# Side-chain replacements in a minibinder against Listeria RsbRD

The target was the RsbT co-antagonist protein RsbRD N-terminal domain-containing protein from Listeria.

Target sequence: MKQIINYLESHIEPLIDYWLSTYYVKSDEYELRKNVDGFLDAQRKETLALFLTAFENIRKGACAVPVFEEIGEDRRDMNTSFKDVYTNYHAVYTAAIEFVDVQIQTGKADFSLEDYSKFILFFRKLELNSGRHLFEGFLKRQDSSY

Starting binder, the first reference: DEKLKTLEEFVEVLAEIYNVDIKIIEDDIPNPTLEVTPKDKSKKKFGKVPLSKLMEKLLYIILQ

Here is the predicted structure of the unmutated complex.
Amino acid sequence: MKQIINYLESHIEPLIDYWLSTYYVKSDEYELRKNVDGFLDAQRKETLALFLTAFENIRKGACAVPVFEEIGEDRRDMNTSFKDVYTNYHAVYTAAIEFVDVQIQTGKADFSLEDYSKFILFFRKLELNSGRHLFEGFLKRQDSSY
Amino acid sequence: DEKLKTLEEFVEVLAEIYNVDIKIIEDDIPNPTLEVTPKDKSKKKFGKVPLSKLMEKLLYIILQ
Repeated sequence: MKQIINYLESHIEPLIDYWLSTYYVKSDEYELRKNVDGFLDAQRKETLALFLTAFENIRKGACAVPVFEEIGEDRRDMNTSFKDVYTNYHAVYTAAIEFVDVQIQTGKADFSLEDYSKFILFFRKLELNSGRHLFEGFLKRQDSSY
Repeated sequence: DEKLKTLEEFVEVLAEIYNVDIKIIEDDIPNPTLEVTPKDKSKKKFGKVPLSKLMEKLLYIILQ
């Protein structure tokens, strides 16, 4: 599993490009905001930071990305629906899993089935824990005023 | 109020993404009690669980 994380970190820009072209440009958020100056650059930077934070947490053996609570608070302030937020971040985790599969299938990477299976398990754990943190962030924002 | 609406949206998105039916049994926010039924009949049903354990059950459903 650590070999896959190192690979993703060293190929972070192609990974972000894969997520963007495969999932994000098809999202409702993209259609609504694609003409807003700097929006796409901000989304790329946010997704980059999320991947790097997730990789750091995985190396520490953590199954959680607590920053998603702050992301949930921020998205609530933007009046974005929880469904749209969760769907977009589910796509981020799915894109990483699929990107690794594409790298294996095209011969660019050579990972064992065991390592890839462990990677999938861990990324799905991160996805689900991140979803709970997003929910907590949305709830927390309702209780506080800044 | 807005907390219940947020819970309903959470349940809705989980149901859609993971191909399950989720029923809110008790809306004791922030840790409601939920009942998850996979739409895929080949997968096992699970009983009532608090939200704190829901994510583990969903992971198990995903991996079946």

Every structure and binding effect here was computed, not measured.

## Helix 1 beside the target's F82 and K83

The first variant carried E9L. The binder's E9 had rested against the target's F82 and hydrogen-bonded to its backbone. The predicted consequence for complex formation was a loss. The complex could not be modelled reliably, but leucine's side chain cannot hydrogen-bond, which probably mattered.

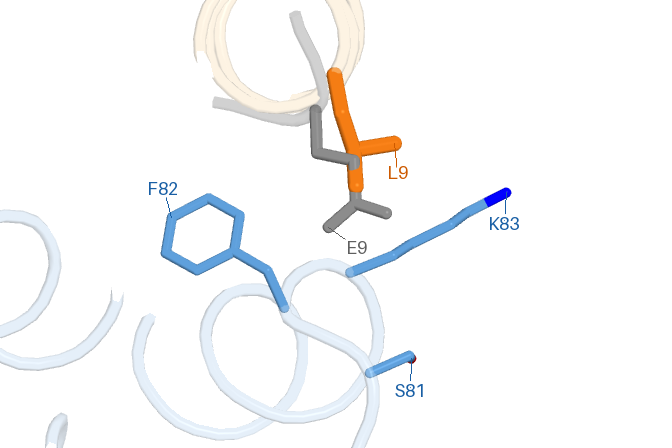
E9L beside the target's S81, F82 and K83, with the old side chain gray, the new one orange and target residues blue. Only one of the repeated predictions is pictured each time, with dashes for its possible hydrogen bonds; the text follows the consensus of the predictions, so the two can differ.

E16D shortened a binder glutamate that formed a salt bridge with the target's K83. Predicted binding was essentially unaffected. D16 kept the bridge, suggesting that the flexible lysine could reach either acid.

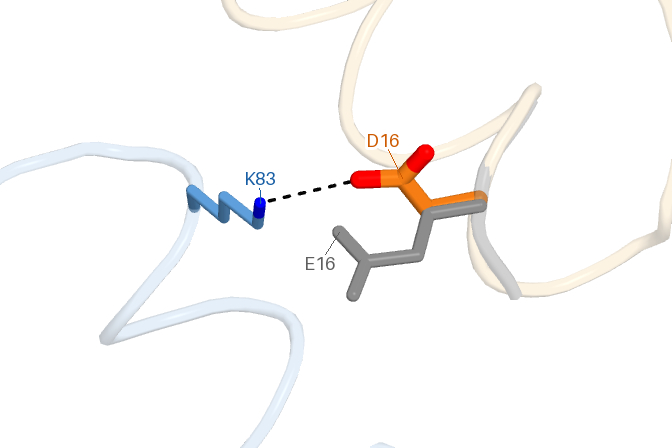
E16D with the target's K83.

## Helix 2 and the edge of helix 1

L59F replaced a helix 2 leucine that lay against the target's L121, R124, K125 and L128. Carrying it, the modelled complex appeared about as stable as the reference. F59 touched the same residues, so the ring seemed to fit without adding anything useful.

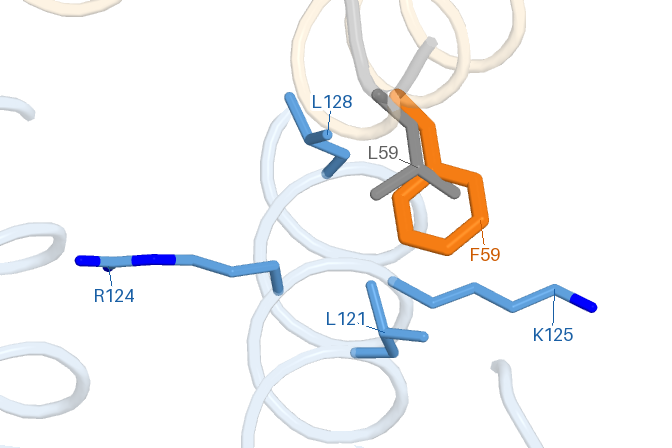
L59F among the target's L121, R124, K125 and L128.

I62E put a charge where the binder's isoleucine had only grazed the target's L128. This made no real difference to predicted complex formation. E62 found no lasting partner. Contacts shifted elsewhere, and the binder's Y18 lost its hydrogen bonds to the target's Y86 and E127, apparently at little net cost.

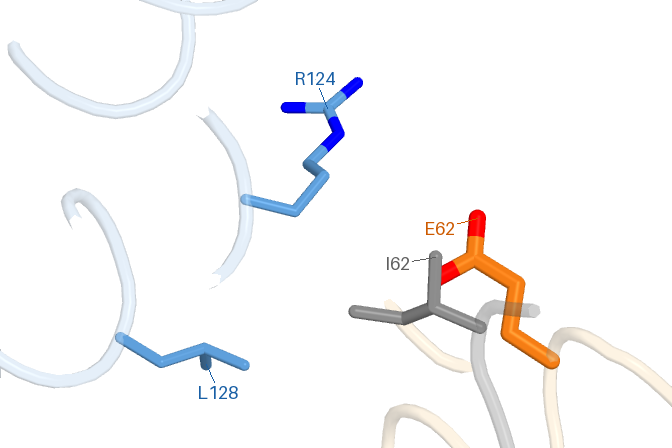
I62E near the target's R124 and L128.

E12D shortened a helix 1 glutamate that only brushed the target's K83. Binding was predicted to stay much the same. D12 held no consistent contact, and there had probably been little to lose.

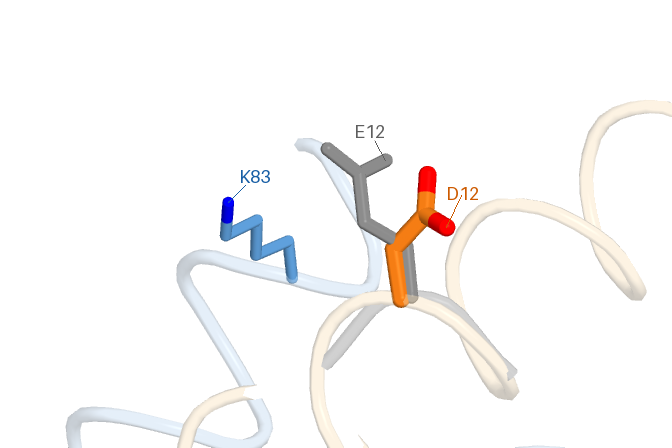
E12D near the target's K83.

L58F enlarged a helix 2 residue resting on the target's L128. The complex was modelled as roughly matching the reference in stability. F58 kept that contact and the binder's I62 settled against the target's R124, but leucine had apparently been enough.

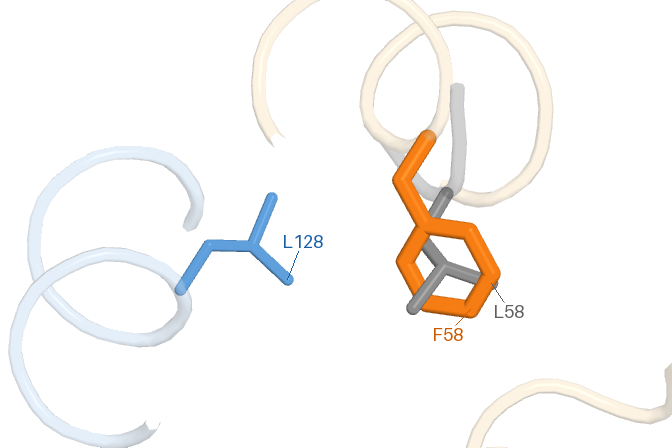
L58F with the target's L128.

L59R introduced a positive charge in place of the binder leucine spanning the target's L121, R124, K125 and L128. The computed effect on complex formation was negligible. R59 touched only K125, which suggested that broad packing from this position was dispensable.

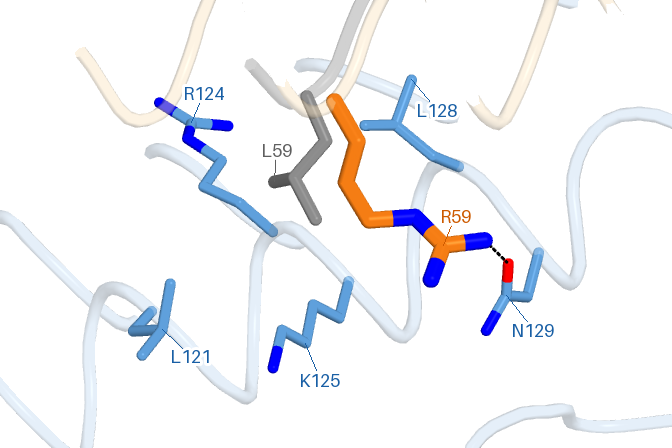
L59R beside the target's L121, R124, K125, L128 and N129.

L63Y replaced the binder leucine lying on the target's L121 near the end of helix 2. Here too, predicted binding hardly moved. Y63 stayed on L121 while the binder's L59 lost touch with it, perhaps an even trade. The starting design remained the reference.

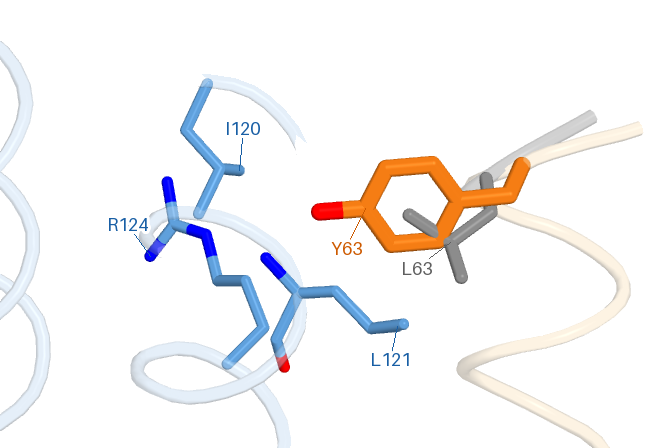
L63Y near the target's I120, L121 and R124.

## Along the face of helix 1

E9W put a large aromatic in place of the binder glutamate that touched the target's F82 and bonded to its backbone. The complex was predicted to be far less stable than the reference. No trustworthy binding arrangement emerged. As with leucine, the missing carboxylate was a likely cause, possibly compounded by bulk.

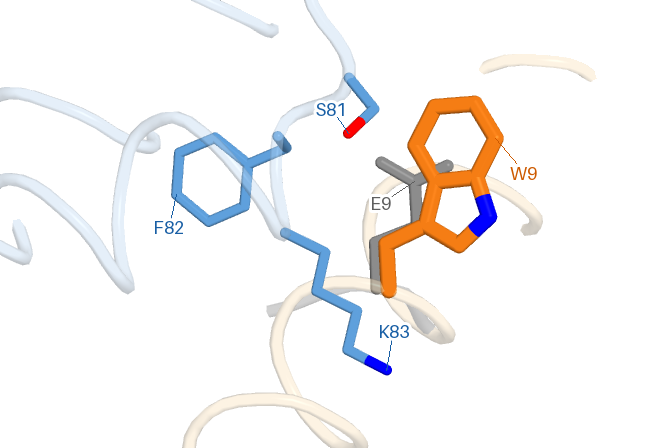
E9W beside the target's S81, F82 and K83.

F10G and V13A came together. The binder's F10 had contacted the target's F82, G131 and F135, and its V13 had contacted F82, K83 and Y86. The pair made little difference to predicted complex formation. G10 barely reached F82 and F135, A13 kept F82 and K83, and the binder's E9 lost its backbone hydrogen bond. The binder's L14 newly met F82 and F135 and may have compensated, though the contacts did not fully explain such tolerance.

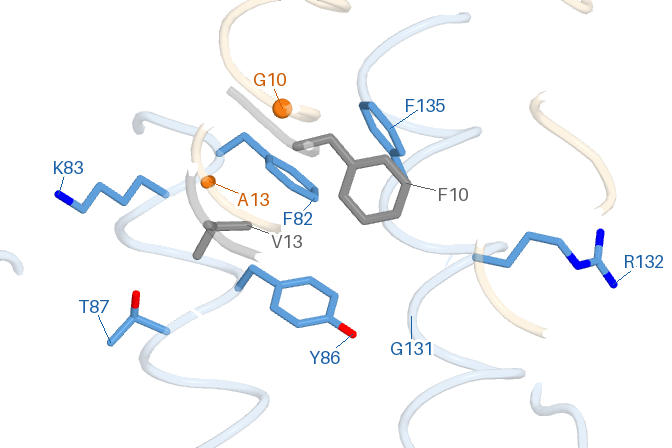
F10G and V13A facing the target's F82, K83, Y86, T87, G131, R132 and F135.

E2V replaced the binder glutamate salt-bridged to the target's R76. Binding was expected to remain about level. V2 leaned on the target's Q142, and the binder's T6 picked up a hydrogen bond to R76, plausibly offsetting the lost bridge.

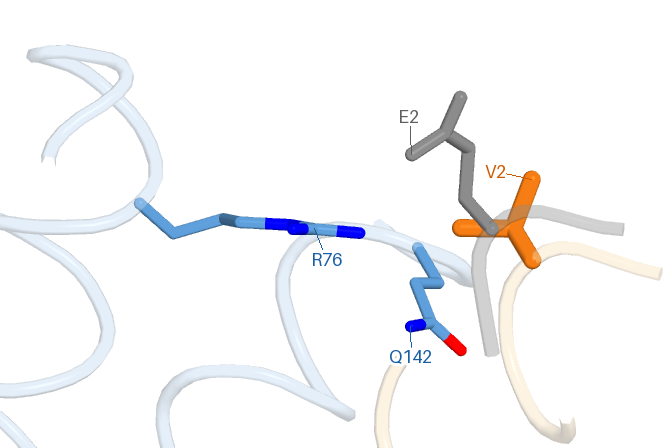
E2V with the target's R76 and Q142.

## The strand and the two helices

V20L lengthened a residue in the binder's first strand that had no regular contact with the target. With it, the modelled complex appeared more stable, and this variant became the reference. L20 also stayed clear of the target. The binder's T6, E12 and I62 gained contacts with the target's F82, K83 and R124, respectively, while its V13 left F82 and its L14 left Y86. Altered packing within the binder may have been responsible, but the contacts did not establish a cause.

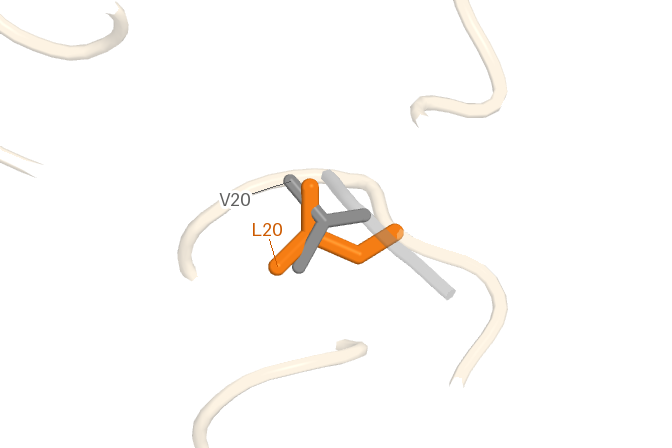
V20L, with no target residue close enough to be drawn.

The next variant added E26D and M55L. The binder's E26, in the strand, had no steady partner on the target, while M55, in helix 2, touched the target's L128 and R132. The predicted result for complex formation was a gain, and both replacements entered the reference. D26 remained out of contact, and L55 kept only R132. The binder's E9 added a hydrogen bond to the backbone of the target's K83, and its F10 met G131. Helix 1 may have been better seated, but neither replacement could be credited alone.

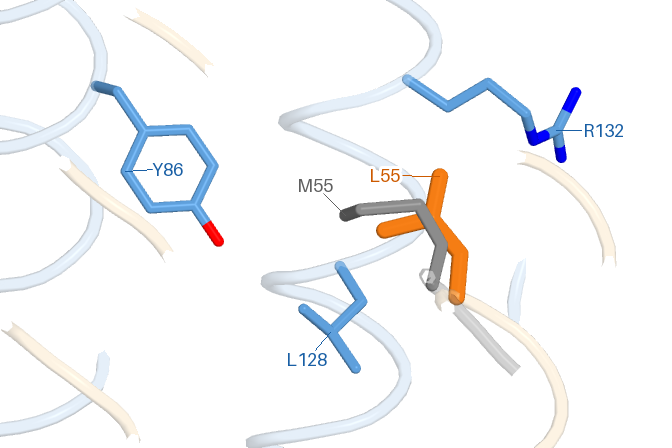
M55L near the target's Y86, L128 and R132.

E16Y and L55W were then combined, replacing the binder glutamate bridged to the target's K83 and the leucine resting on its R132. Predicted binding suffered badly, and the pair was dropped. Y16 had no stable contact, W55 lay on L128 instead of R132, and the binder's T6 came away from the target's F82 and F138. The lost salt bridge, the tryptophan's bulk or both could have been the cause.

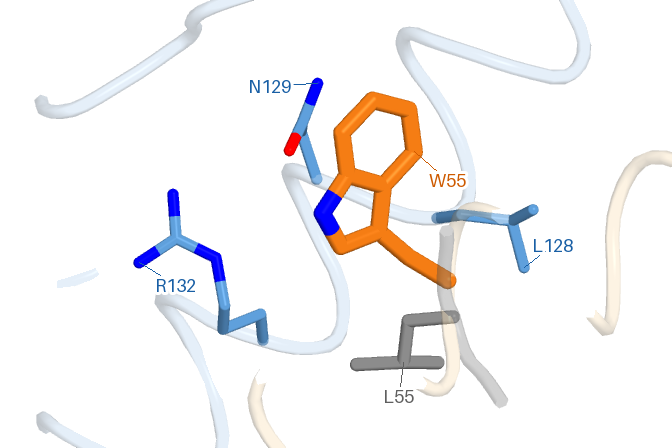
L55W near the target's L128, N129 and R132.

L59P put proline in helix 2, where leucine still touched the target's L121, R124, K125 and L128. The resulting complex was computed to be more stable and became the new reference. P59 kept all but L121, which the binder's Y60 and L63 now contacted, and the binder's K3 gained a backbone-mediated hydrogen bond to the target's Q142. Proline usually disrupts helices. Since phenylalanine and arginine had been neutral in the starting design, a change in backbone shape that repositioned the helix end seemed a plausible explanation.

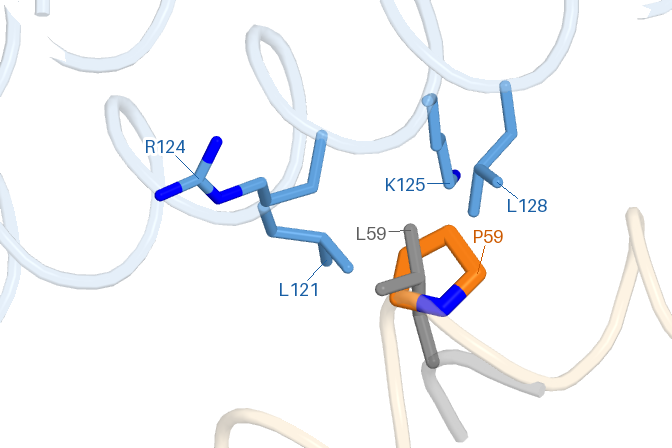
L59P among the target's L121, R124, K125 and L128.

## Helix 1 opposite the target's F82 and Y86

L14Y enlarged a binder residue that only skimmed the target's Y86 and L128. The predicted consequence for complex formation was a large loss, and leucine was retained. Y14 pressed against both residues and hydrogen-bonded to Y86, but the binder's F10 lost the target's Y86 and G131, and its T6 lost F82. The ring may have wedged helix 1 out of position despite its own new contacts.

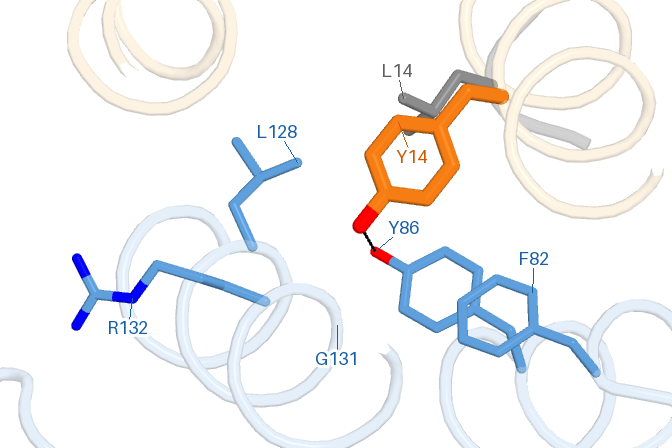
L14Y among the target's F82, Y86, L128, G131 and R132.

E9F replaced the binder glutamate that by now touched the target's F82 and hydrogen-bonded to the backbone of both F82 and K83. Modelled binding fell sharply, so the reference stood. F9 still lay against F82 but made neither hydrogen bond. Together with leucine and tryptophan, this suggested that hydrophobic contact could not substitute for the carboxylate.

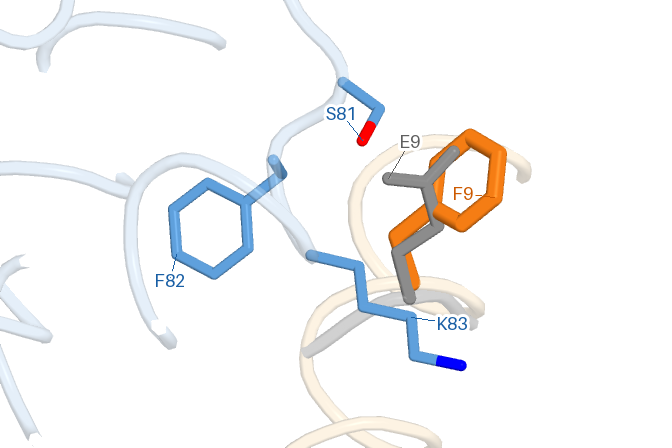
E9F beside the target's S81, F82 and K83.

## The whole interface

The best design carried V20L, E26D, M55L and L59P. It was predicted to bind far better than the start, with a confidently modelled interface.

Final sequence: DEKLKTLEEFVEVLAEIYNLDIKIIDDDIPNPTLEVTPKDKSKKKFGKVPLSKLLEKLPYIILQ

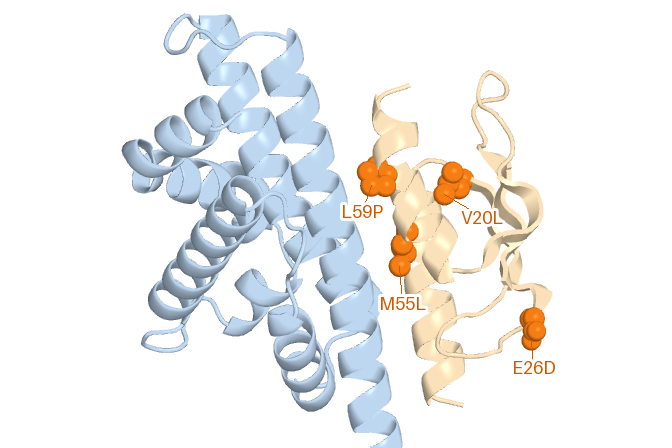
The final complex, with the target pale blue, the binder pale orange and side chains that differ from the start as orange spheres.

The predictions favor glutamate at binder position 9, hydrogen-bonded to the backbone of the target's F82 and K83. An acid of either length suits position 16, opposite K83. Between and around these, the binder's T6, L7, F10, V13, I17 and L51 cover the target's aromatic surface of F82, Y86, H90, F135 and F138, although positions 10 and 13 tolerated being trimmed together. The binder's E2 and K3 pair with the target's R76 and D143, and its Y18 bonds to E127, but the bonds from E2 and Y18 appeared expendable.

Along helix 2, the models favor modest nonpolar side chains facing the target's L121, R124, K125, L128 and R132, particularly proline at 59. Leucine at 55 is supported only together with D26. Leucine at 20 is favored despite making no steady target contact.

The predictions argue against hydrophobic replacements at 9, tyrosine at 14, and Y16 combined with W55. Aromatics at 58, 59 and 63 were tolerated but brought no predicted gain, so extra bulk alone is not expected to improve binding to this target.